# Designing a minibinder against a Micromonospora transcriptional regulator

The target is a helix-turn-helix transcriptional regulator from Micromonospora.

Target sequence: MIRMTDLHPDDLTARLNLRNMLTERRTDLGYSQTAIGHHIGLSQGAIAHLETRTNWHIAVLQRYARGLNTRILLYPADLPGGPYDDPTADLFRPTDPDRADQWDQQQLLLNLAAARQAAQLTQRQVGDALGSSESAVGNYERTKTGLMLIAAQRYCRAIGGRLALELAHLDEPAEVAA

Starting binder: GVEEKIEAVRDLIKKATNPVRRKRLQRLLALLERFAAAMAASGDDDDDDDISLRLSSLYNAWYISVISSGFLAN

Here is the predicted structure of the unmutated complex.
Amino acid sequence: MIRMTDLHPDDLTARLNLRNMLTERRTDLGYSQTAIGHHIGLSQGAIAHLETRTNWHIAVLQRYARGLNTRILLYPADLPGGPYDDPTADLFRPTDPDRADQWDQQQLLLNLAAARQAAQLTQRQVGDALGSSESAVGNYERTKTGLMLIAAQRYCRAIGGRLALELAHLDEPAEVAA
Amino acid sequence: GVEEKIEAVRDLIKKATNPVRRKRLQRLLALLERFAAAMAASGDDDDDDDISLRLSSLYNAWYISVISSGFLAN
């Protein structure tokens, strides 16, 4: 397991900004926490928890953002070789929302491994920087469930970069009828 | 379908200015064309979800190949 202590003060700031942007998006759309919760299958308490914390599972964050007609974009940046966000991947993104979210998480993991290898770093060297074992880094790179945003940010700092956190508004928000 | 993805990749190849990226995209195109030919030859009716998953897997295998070849050049 990757330790969850922030390596860089800007990472907390980025999460706080993302939280504020999502909360503002919800209120701008006129949706109560209860209304969005009903739309995406989360309780009002779960929405309130998301809007008061920053220790999110990426899957839950993605579901919340979808209820706001928004896609979370996560990619390694500030690294040699440019940002690791190959737009060709979108050609192969599934249309089913749950599979699309899983696809985005898989692309993030592949991009993290690509960025590590481009930096000529082994999993052991990343583990040393994170205060984690080599095997913990290997397991993280193969993670299929339970990805945490904080862990992805720490991984990026350990390889000398930053996890970019961006929002893309979807073209048509017709399905949220608060 | 797969033909739409083939055309999209062909357009990306035409627009690519980086020779390394162009060559990587040409390899992706070759994989997609082989996939399409295999689909036509088999006659098996896989549903759209199965085809989509197989194409997603093809892309991931291609991207892993790109990572391995690009990072080991010293």
């Amino acid at each position: 397991m990757i330790r969850m202590t922030d390596l860089h003060p800007d990472d907390l700031t980025a999460r706080l900004n993302l939280r504020n942007m999502l909360t503002e998006r919800r209120t701008d759309l006129g949706y109560s926490q209860t209304a969005i919760g009903h739309h995406i299958g989360l309780s009002q308490g779960a929405i309130a928890h998301l809007e008061t914390r920053t220790n999110w599972h990426i899957a839950v964050l993605q579901r919340y953002a979808r209820g706001l007609n928004t896609r979370i974009l996560l990619y390694p940046a500030d690294l040699p070789g440019g940002p690791y966000d190959d737009p060709t991947a979108d050609l192969f993104r599934p249309t089913d929302p749950d599979r699309a979210d899983q696809w985005d998480q898989q692309q993030l993991l592949l991009n993290l491994a690509a960025a590590r290898q481009a930096a000529q770093l082994t999993q052991r060297q990343v583990g040393d920087a994170l205060g984690s074992s080599e095997s913990a880094v290997g397991n993280y790179e193969r993670t299929k469930t339970g990805l945490m945003l904080i862990a992805a940010q720490r991984y990026c700092r350990a390889i000398g970069g930053r996890l970019a956190l961006e929002l893309a508004h979807l073209d048509e928000p017709a399905e949220v009828a608060a | 379908g797969v033909e739409e993805k083939i055309e999209a990749v062909r357009d990306l190849i035409k627009k690519a200015t980086n020779p390394v990226r162009r060559k990587r995209l040409q390899r992706l195109l070759a994989l997609l064309e082989r996939f399409a030919a295999a689909m036509a030859a088999s006659g098996d009716d896989d549903d759209d979800d199965d085809i989509s998953l197989r194409l997603s897997s093809l892309y991931n295998a291609w991207y892993i190949s790109v990572i391995s070849s690009g990072f080991l050049a010293n």

Every structure and binding outcome here is a computed prediction, not a measurement.

## 1. Leu12Tyr + Tyr59Leu

Q: The starting binder is the first template. Its Leu12, in helix 1, rests against target Thr88. Its Tyr59, in helix 3, hydrogen-bonds to target Asp86 and contacts Thr88, Ala89, Phe92 and Trp103. What does Leu12Tyr + Tyr59Leu do?

A: Predicted affinity falls sharply, and the variant is dropped. It has no reliable docked position. Leucine lacks tyrosine's ring and hydroxyl, but either replacement could be responsible.

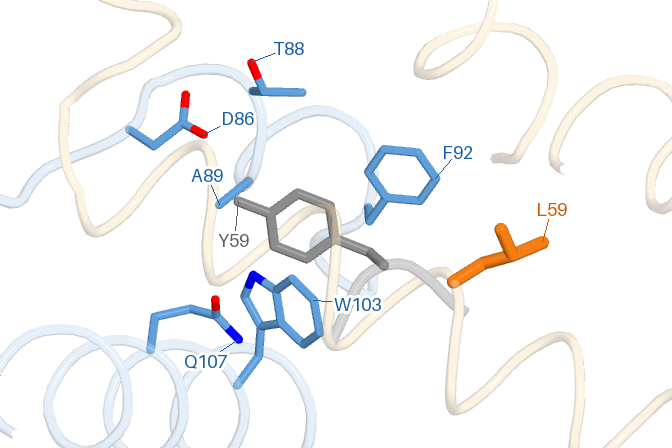
Tyr59Leu is overlaid on the template's pose near target Asp86, Phe92 and Trp103, with the old side chain gray, the new one orange and target residues blue. Dashes in these pictures mark polar contacts in a single prediction; some don't hold up in repeat predictions, and the text doesn't count them.

## 2. Ile67Trp

Q: Binder Ile67, in helix 3, touches target Ala114. How does Ile67Trp fare?

A: Predicted affinity holds steady, so isoleucine stays. Tryptophan keeps Ala114 and reaches target Tyr84, while binder Tyr63 also meets Ala114. The site seems to accept bulk without rewarding it.

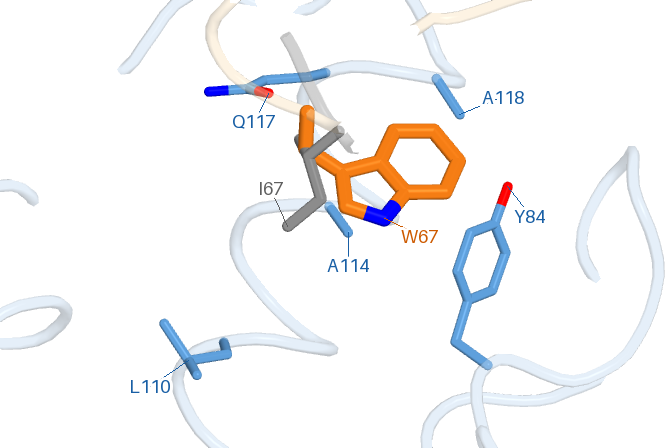
Ile67Trp is shown with target Tyr84, Leu110 and Ala114.

## 3. Phe71Met

Q: Binder Phe71, in a loop, lies against target Ala114, Gln117 and Ala118. What follows from Phe71Met?

A: Predicted binding is about the same, and the template stands. Methionine makes no lasting target contact, which suggests that the ring's packing contributes little.

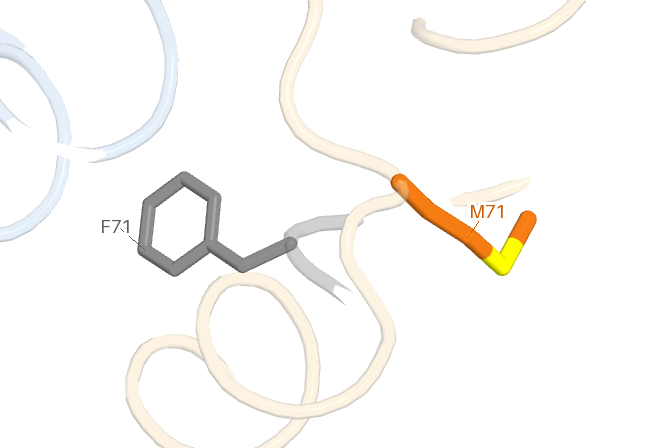
Phe71Met is shown with the old binder overlaid on the new pose.

## 4. Asn60Leu + Phe71Gly

Q: Binder Asn60, in helix 3, touches target Trp103 and hydrogen-bonds to Gln107, while binder Phe71 covers target Ala114, Gln117 and Ala118. What about Asn60Leu + Phe71Gly?

A: The pair is predicted to weaken binding and is set aside. Leu60 keeps Trp103 but loses the hydrogen bond, Gly71 has no stable contact, and binder Tyr63 gains target Asp86. The missing bond or a more flexible loop could explain the loss.

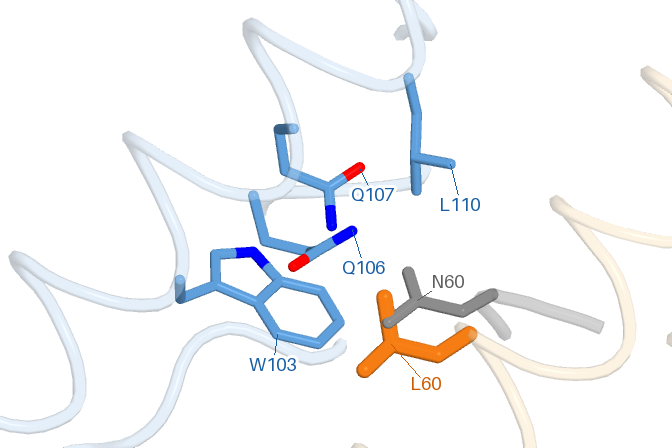
Asn60Leu is shown with target Trp103, Gln106 and Gln107.

## 5. Tyr63Trp

Q: Binder Tyr63, in helix 3, leans on target Leu110 and hydrogen-bonds to Asn111. What does the larger ring of Tyr63Trp bring?

A: Predicted affinity falls, so tyrosine stays. Tryptophan preserves both interactions and adds contact with target Asp86, so the contacts alone do not explain the decline.

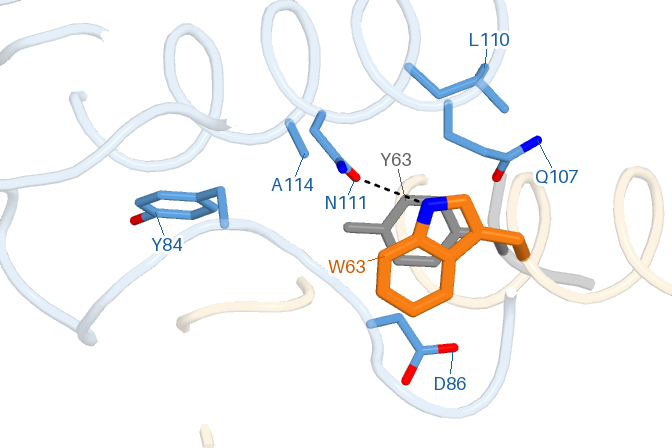
Tyr63Trp is shown with target Asp86, Leu110 and Asn111.

## 6. Tyr59Phe

Q: Binder Tyr59 sets its ring against target Phe92 and Trp103 and hydrogen-bonds to Asp86. What happens when Tyr59Phe removes only the hydroxyl?

A: This is predicted to weaken binding greatly and is rejected. No dependable pose emerges. Since the ring remains, the hydroxyl's bond to Asp86 probably helps anchor the binder.

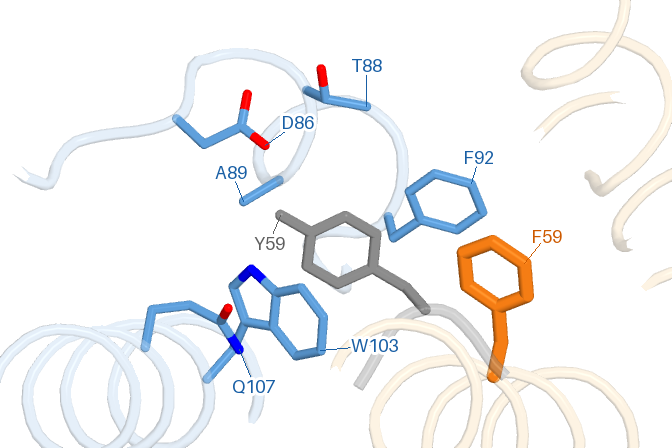
Tyr59Phe is overlaid on the template's pose near target Asp86, Thr88 and Phe92.

## 7. Ser56Gln

Q: Binder Ser56, in helix 3, hydrogen-bonds to the backbone of target Phe92 and touches Trp103. How does Ser56Gln compare?

A: Predicted affinity rises, and this variant becomes the template. Glutamine keeps both interactions. Binder Asp49 gains a salt bridge to target Arg99, and binder Leu55 meets Phe92. Meanwhile binder Arg21 loses its salt bridge to target Asp86, and binder Leu53 leaves Arg99. The longer side chain may let the helix settle more favorably while still bonding to the backbone.

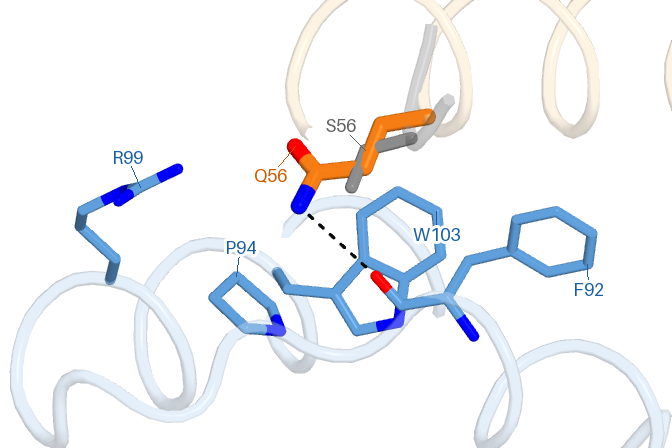
Ser56Gln is shown with target Phe92, Pro94 and Trp103.

## 8. Leu12His

Q: Binder Leu12 now only grazes target Thr88 and Leu91. What does Leu12His change?

A: Predicted affinity hardly moves, and leucine stays. Histidine rests on Thr88, and binder Arg21 regains its salt bridge to target Asp86. Neither appears to add much here.

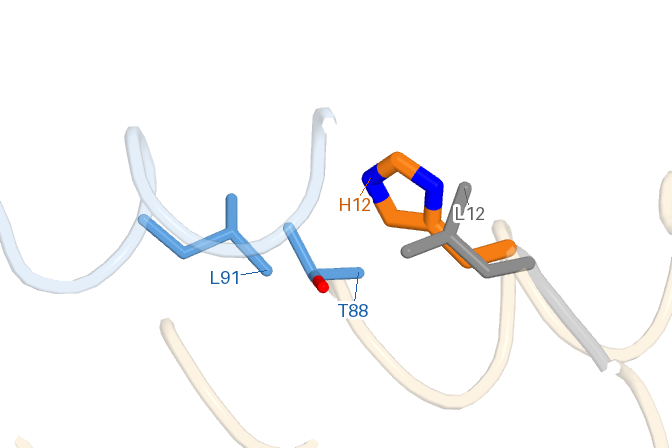
Leu12His is shown with target Thr88 and Leu91.

## 9. Leu53Tyr + Gln56Asn

Q: Binder Leu53, in helix 3, now has no lasting contact, while Gln56 bonds to the backbone of target Phe92 and touches Trp103. What comes of Leu53Tyr + Gln56Asn?

A: Predicted affinity falls steeply, and the pair is discarded. Tyr53 finds no steady partner, and Asn56 keeps Trp103 but loses the hydrogen bond. Both serine and glutamine make that bond, so geometry may matter more than length. Tyr53 could also contribute to the loss.

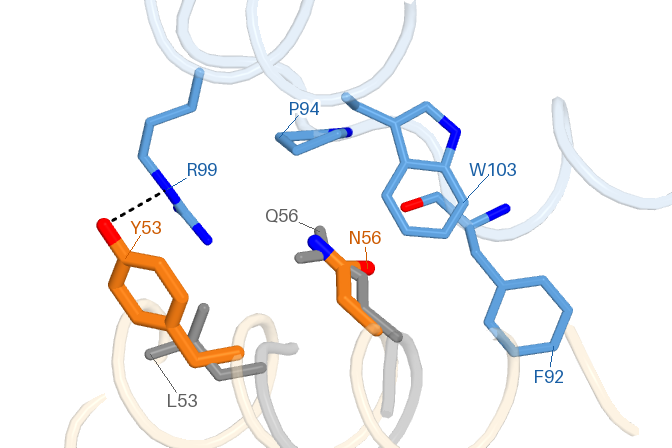
Leu53Tyr + Gln56Asn is shown with target Phe92, Arg99 and Trp103.

## 10. Asp47Thr + Asn60Leu

Q: Binder Asp47, in a loop, has no stable target contact. Binder Asn60 touches target Trp103 and Leu110 and bonds to Gln107. How does Asp47Thr + Asn60Leu fare?

A: Predicted binding is essentially unchanged, and neither replacement is kept. Thr47 still has no partner, while Leu60 contacts Trp103 and Gln106 without the hydrogen bond. Nearby packing shifts, with binder Ile67 taking over from Ile64 at target Leu110. The Gln107 bond seems dispensable here. That casts suspicion on Gly71 in variant 4, although the templates differ.

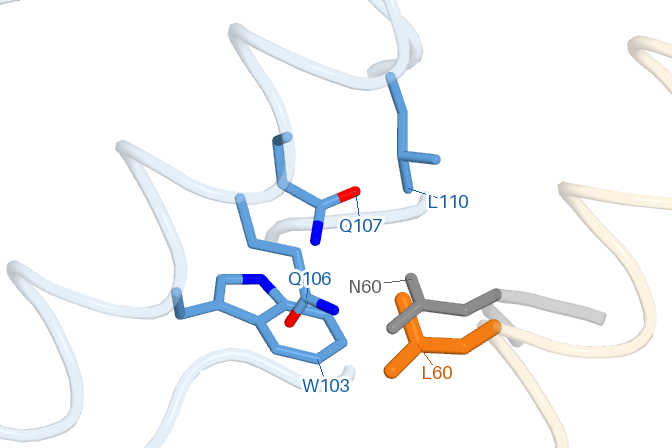
Asn60Leu is shown with target Trp103, Gln106 and Leu110.

## 11. Lys5Leu

Q: Binder Lys5, in helix 1, hydrogen-bonds to the backbone of target Leu91 and lies against Phe92. What is the effect of Lys5Leu?

A: Predicted affinity stays level, so lysine remains. Leucine contacts both Leu91 and Phe92, and its nonpolar packing may offset the lost bond.

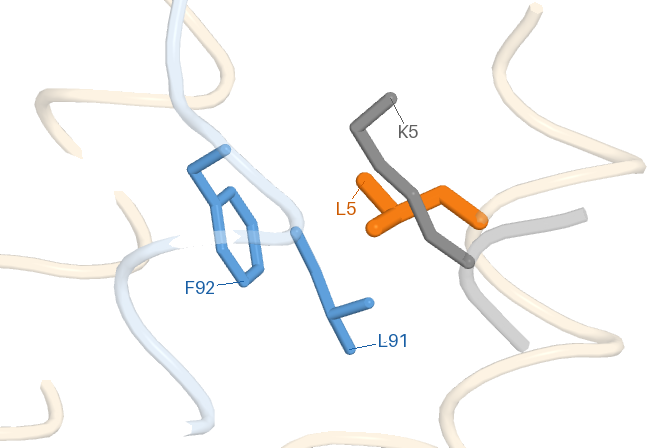
Lys5Leu is shown with target Leu91 and Phe92.

## 12. Tyr59Val

Q: Binder Tyr59 still bonds to target Asp86 amid Thr88, Ala89, Phe92 and Trp103. What does the small, branched side chain of Tyr59Val do?

A: It is predicted to weaken binding severely and is not adopted. The binder's placement becomes uncertain, probably because valine can neither fill the site nor bond to Asp86.

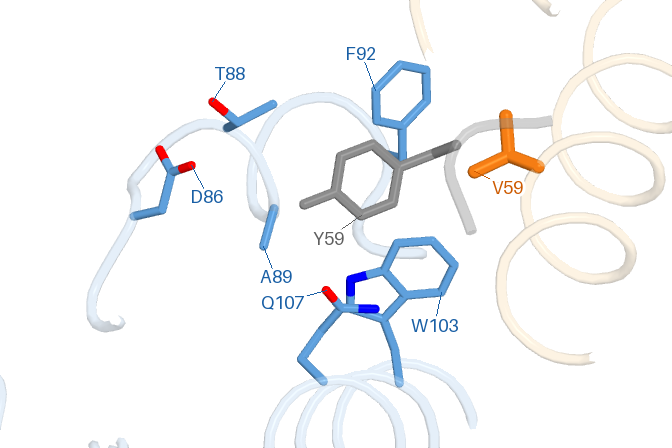
Tyr59Val is shown with target Asp86, Phe92 and Trp103.

## 13. Asp49Asn

Q: Binder Asp49, in helix 3, forms a salt bridge with target Arg99. What happens when Asp49Asn removes the charge?

A: Little changes in predicted affinity, and aspartate stays. Asparagine hydrogen-bonds to Arg99, and binder Gln56 adds packing against target Phe92. A neutral polar partner seems sufficient for Arg99.

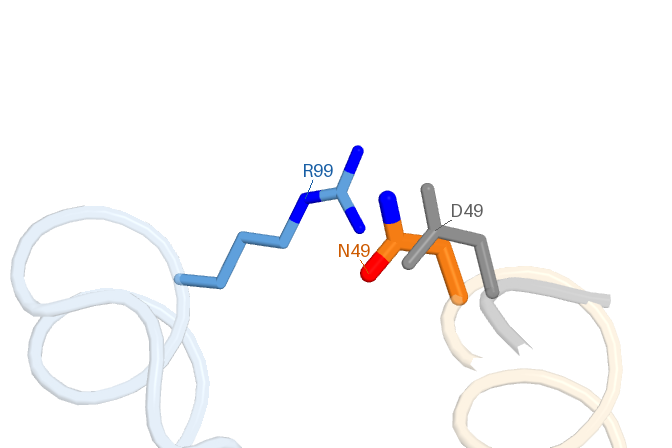
Asp49Asn is shown with target Arg99.

## 14. Tyr59Pro + Leu72Ile

Q: Binder Tyr59 links target Asp86 with the patch around Phe92, and binder Leu72, in a loop, touches target Tyr84. What follows from Tyr59Pro + Leu72Ile?

A: Predicted affinity falls a long way, and the template stands. The variant has no trustworthy pose. Proline removes the hydroxyl and aromatic ring and may distort helix 3. It is the likelier cause, though Ile72 is not tested alone.

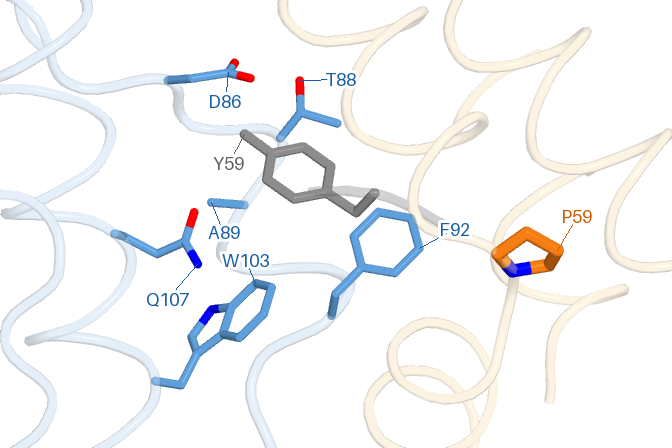
Tyr59Pro is overlaid on the template's pose near target Asp86, Phe92 and Trp103.

## 15. Leu12His + Tyr63Arg

Q: Binder Leu12 brushes target Thr88 and Leu91. Binder Tyr63 contacts target Asp86 and Leu110 and bonds to Asn111. What does Leu12His + Tyr63Arg do?

A: The pair is predicted to strengthen binding and becomes the template. Arg63 keeps tyrosine's interactions and adds a hydrogen bond to the backbone of target Tyr84. His12 meets target Pro87 and Thr88, and binder Arg21 touches Pro87 and recovers its salt bridge to Asp86. Leu12His alone makes little difference in variant 8, so Arg63 probably drives the gain, perhaps with help from His12. Its flexible, positively charged side chain plausibly suits backbone oxygens and the nearby acidic Asp86.

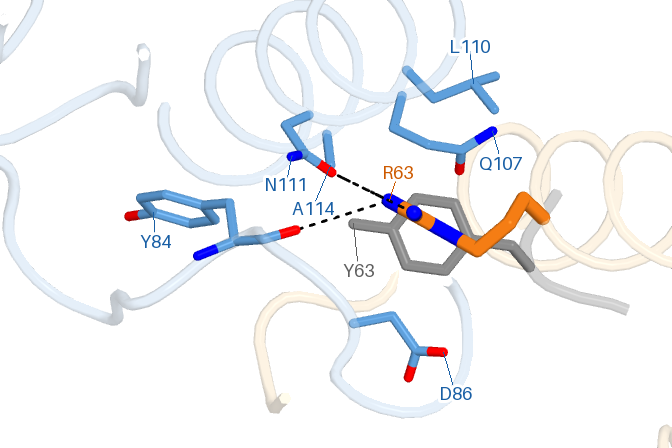
Tyr63Arg is shown with target Tyr84, Asp86, Leu110 and Asn111.

## What this target wants

The best design carries Leu12His + Ser56Gln + Tyr63Arg. It has a confidently modelled interface and much higher predicted affinity than the starting binder.

Final binder: GVEEKIEAVRDHIKKATNPVRRKRLQRLLALLERFAAAMAASGDDDDDDDISLRLQSLYNAWRISVISSGFLAN

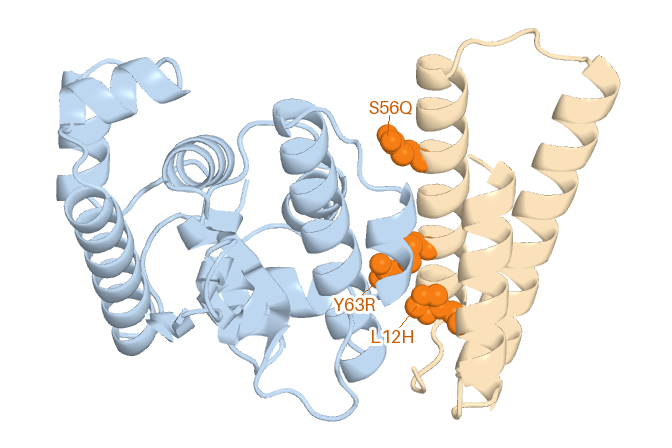
The final complex shows the target in pale blue, the binder in pale orange and the replaced side chains as orange spheres.

The predictions favor an interface built on binder helix 3. Position 59 wants tyrosine, with its ring against target Phe92 and Trp103 and its hydroxyl bonded to Asp86. Position 56 favors glutamine, which bonds to the backbone of target Phe92. Position 63 appears to favor arginine, alongside His12, lying across target Leu110 and bonding to Asn111 and the Tyr84 backbone.

The surrounding binder positions look more tolerant. Position 5 accepts lysine or leucine, 49 aspartate or asparagine, 67 isoleucine or tryptophan, and 71 phenylalanine or methionine.

The predictions argue against replacing Tyr59, even with phenylalanine, and against tryptophan at 63. They also disfavor the pairs Leu53Tyr + Gln56Asn and Asn60Leu + Phe71Gly. Overall, they favor side chains that combine packing with well-placed hydrogen bonds over those that simply add bulk.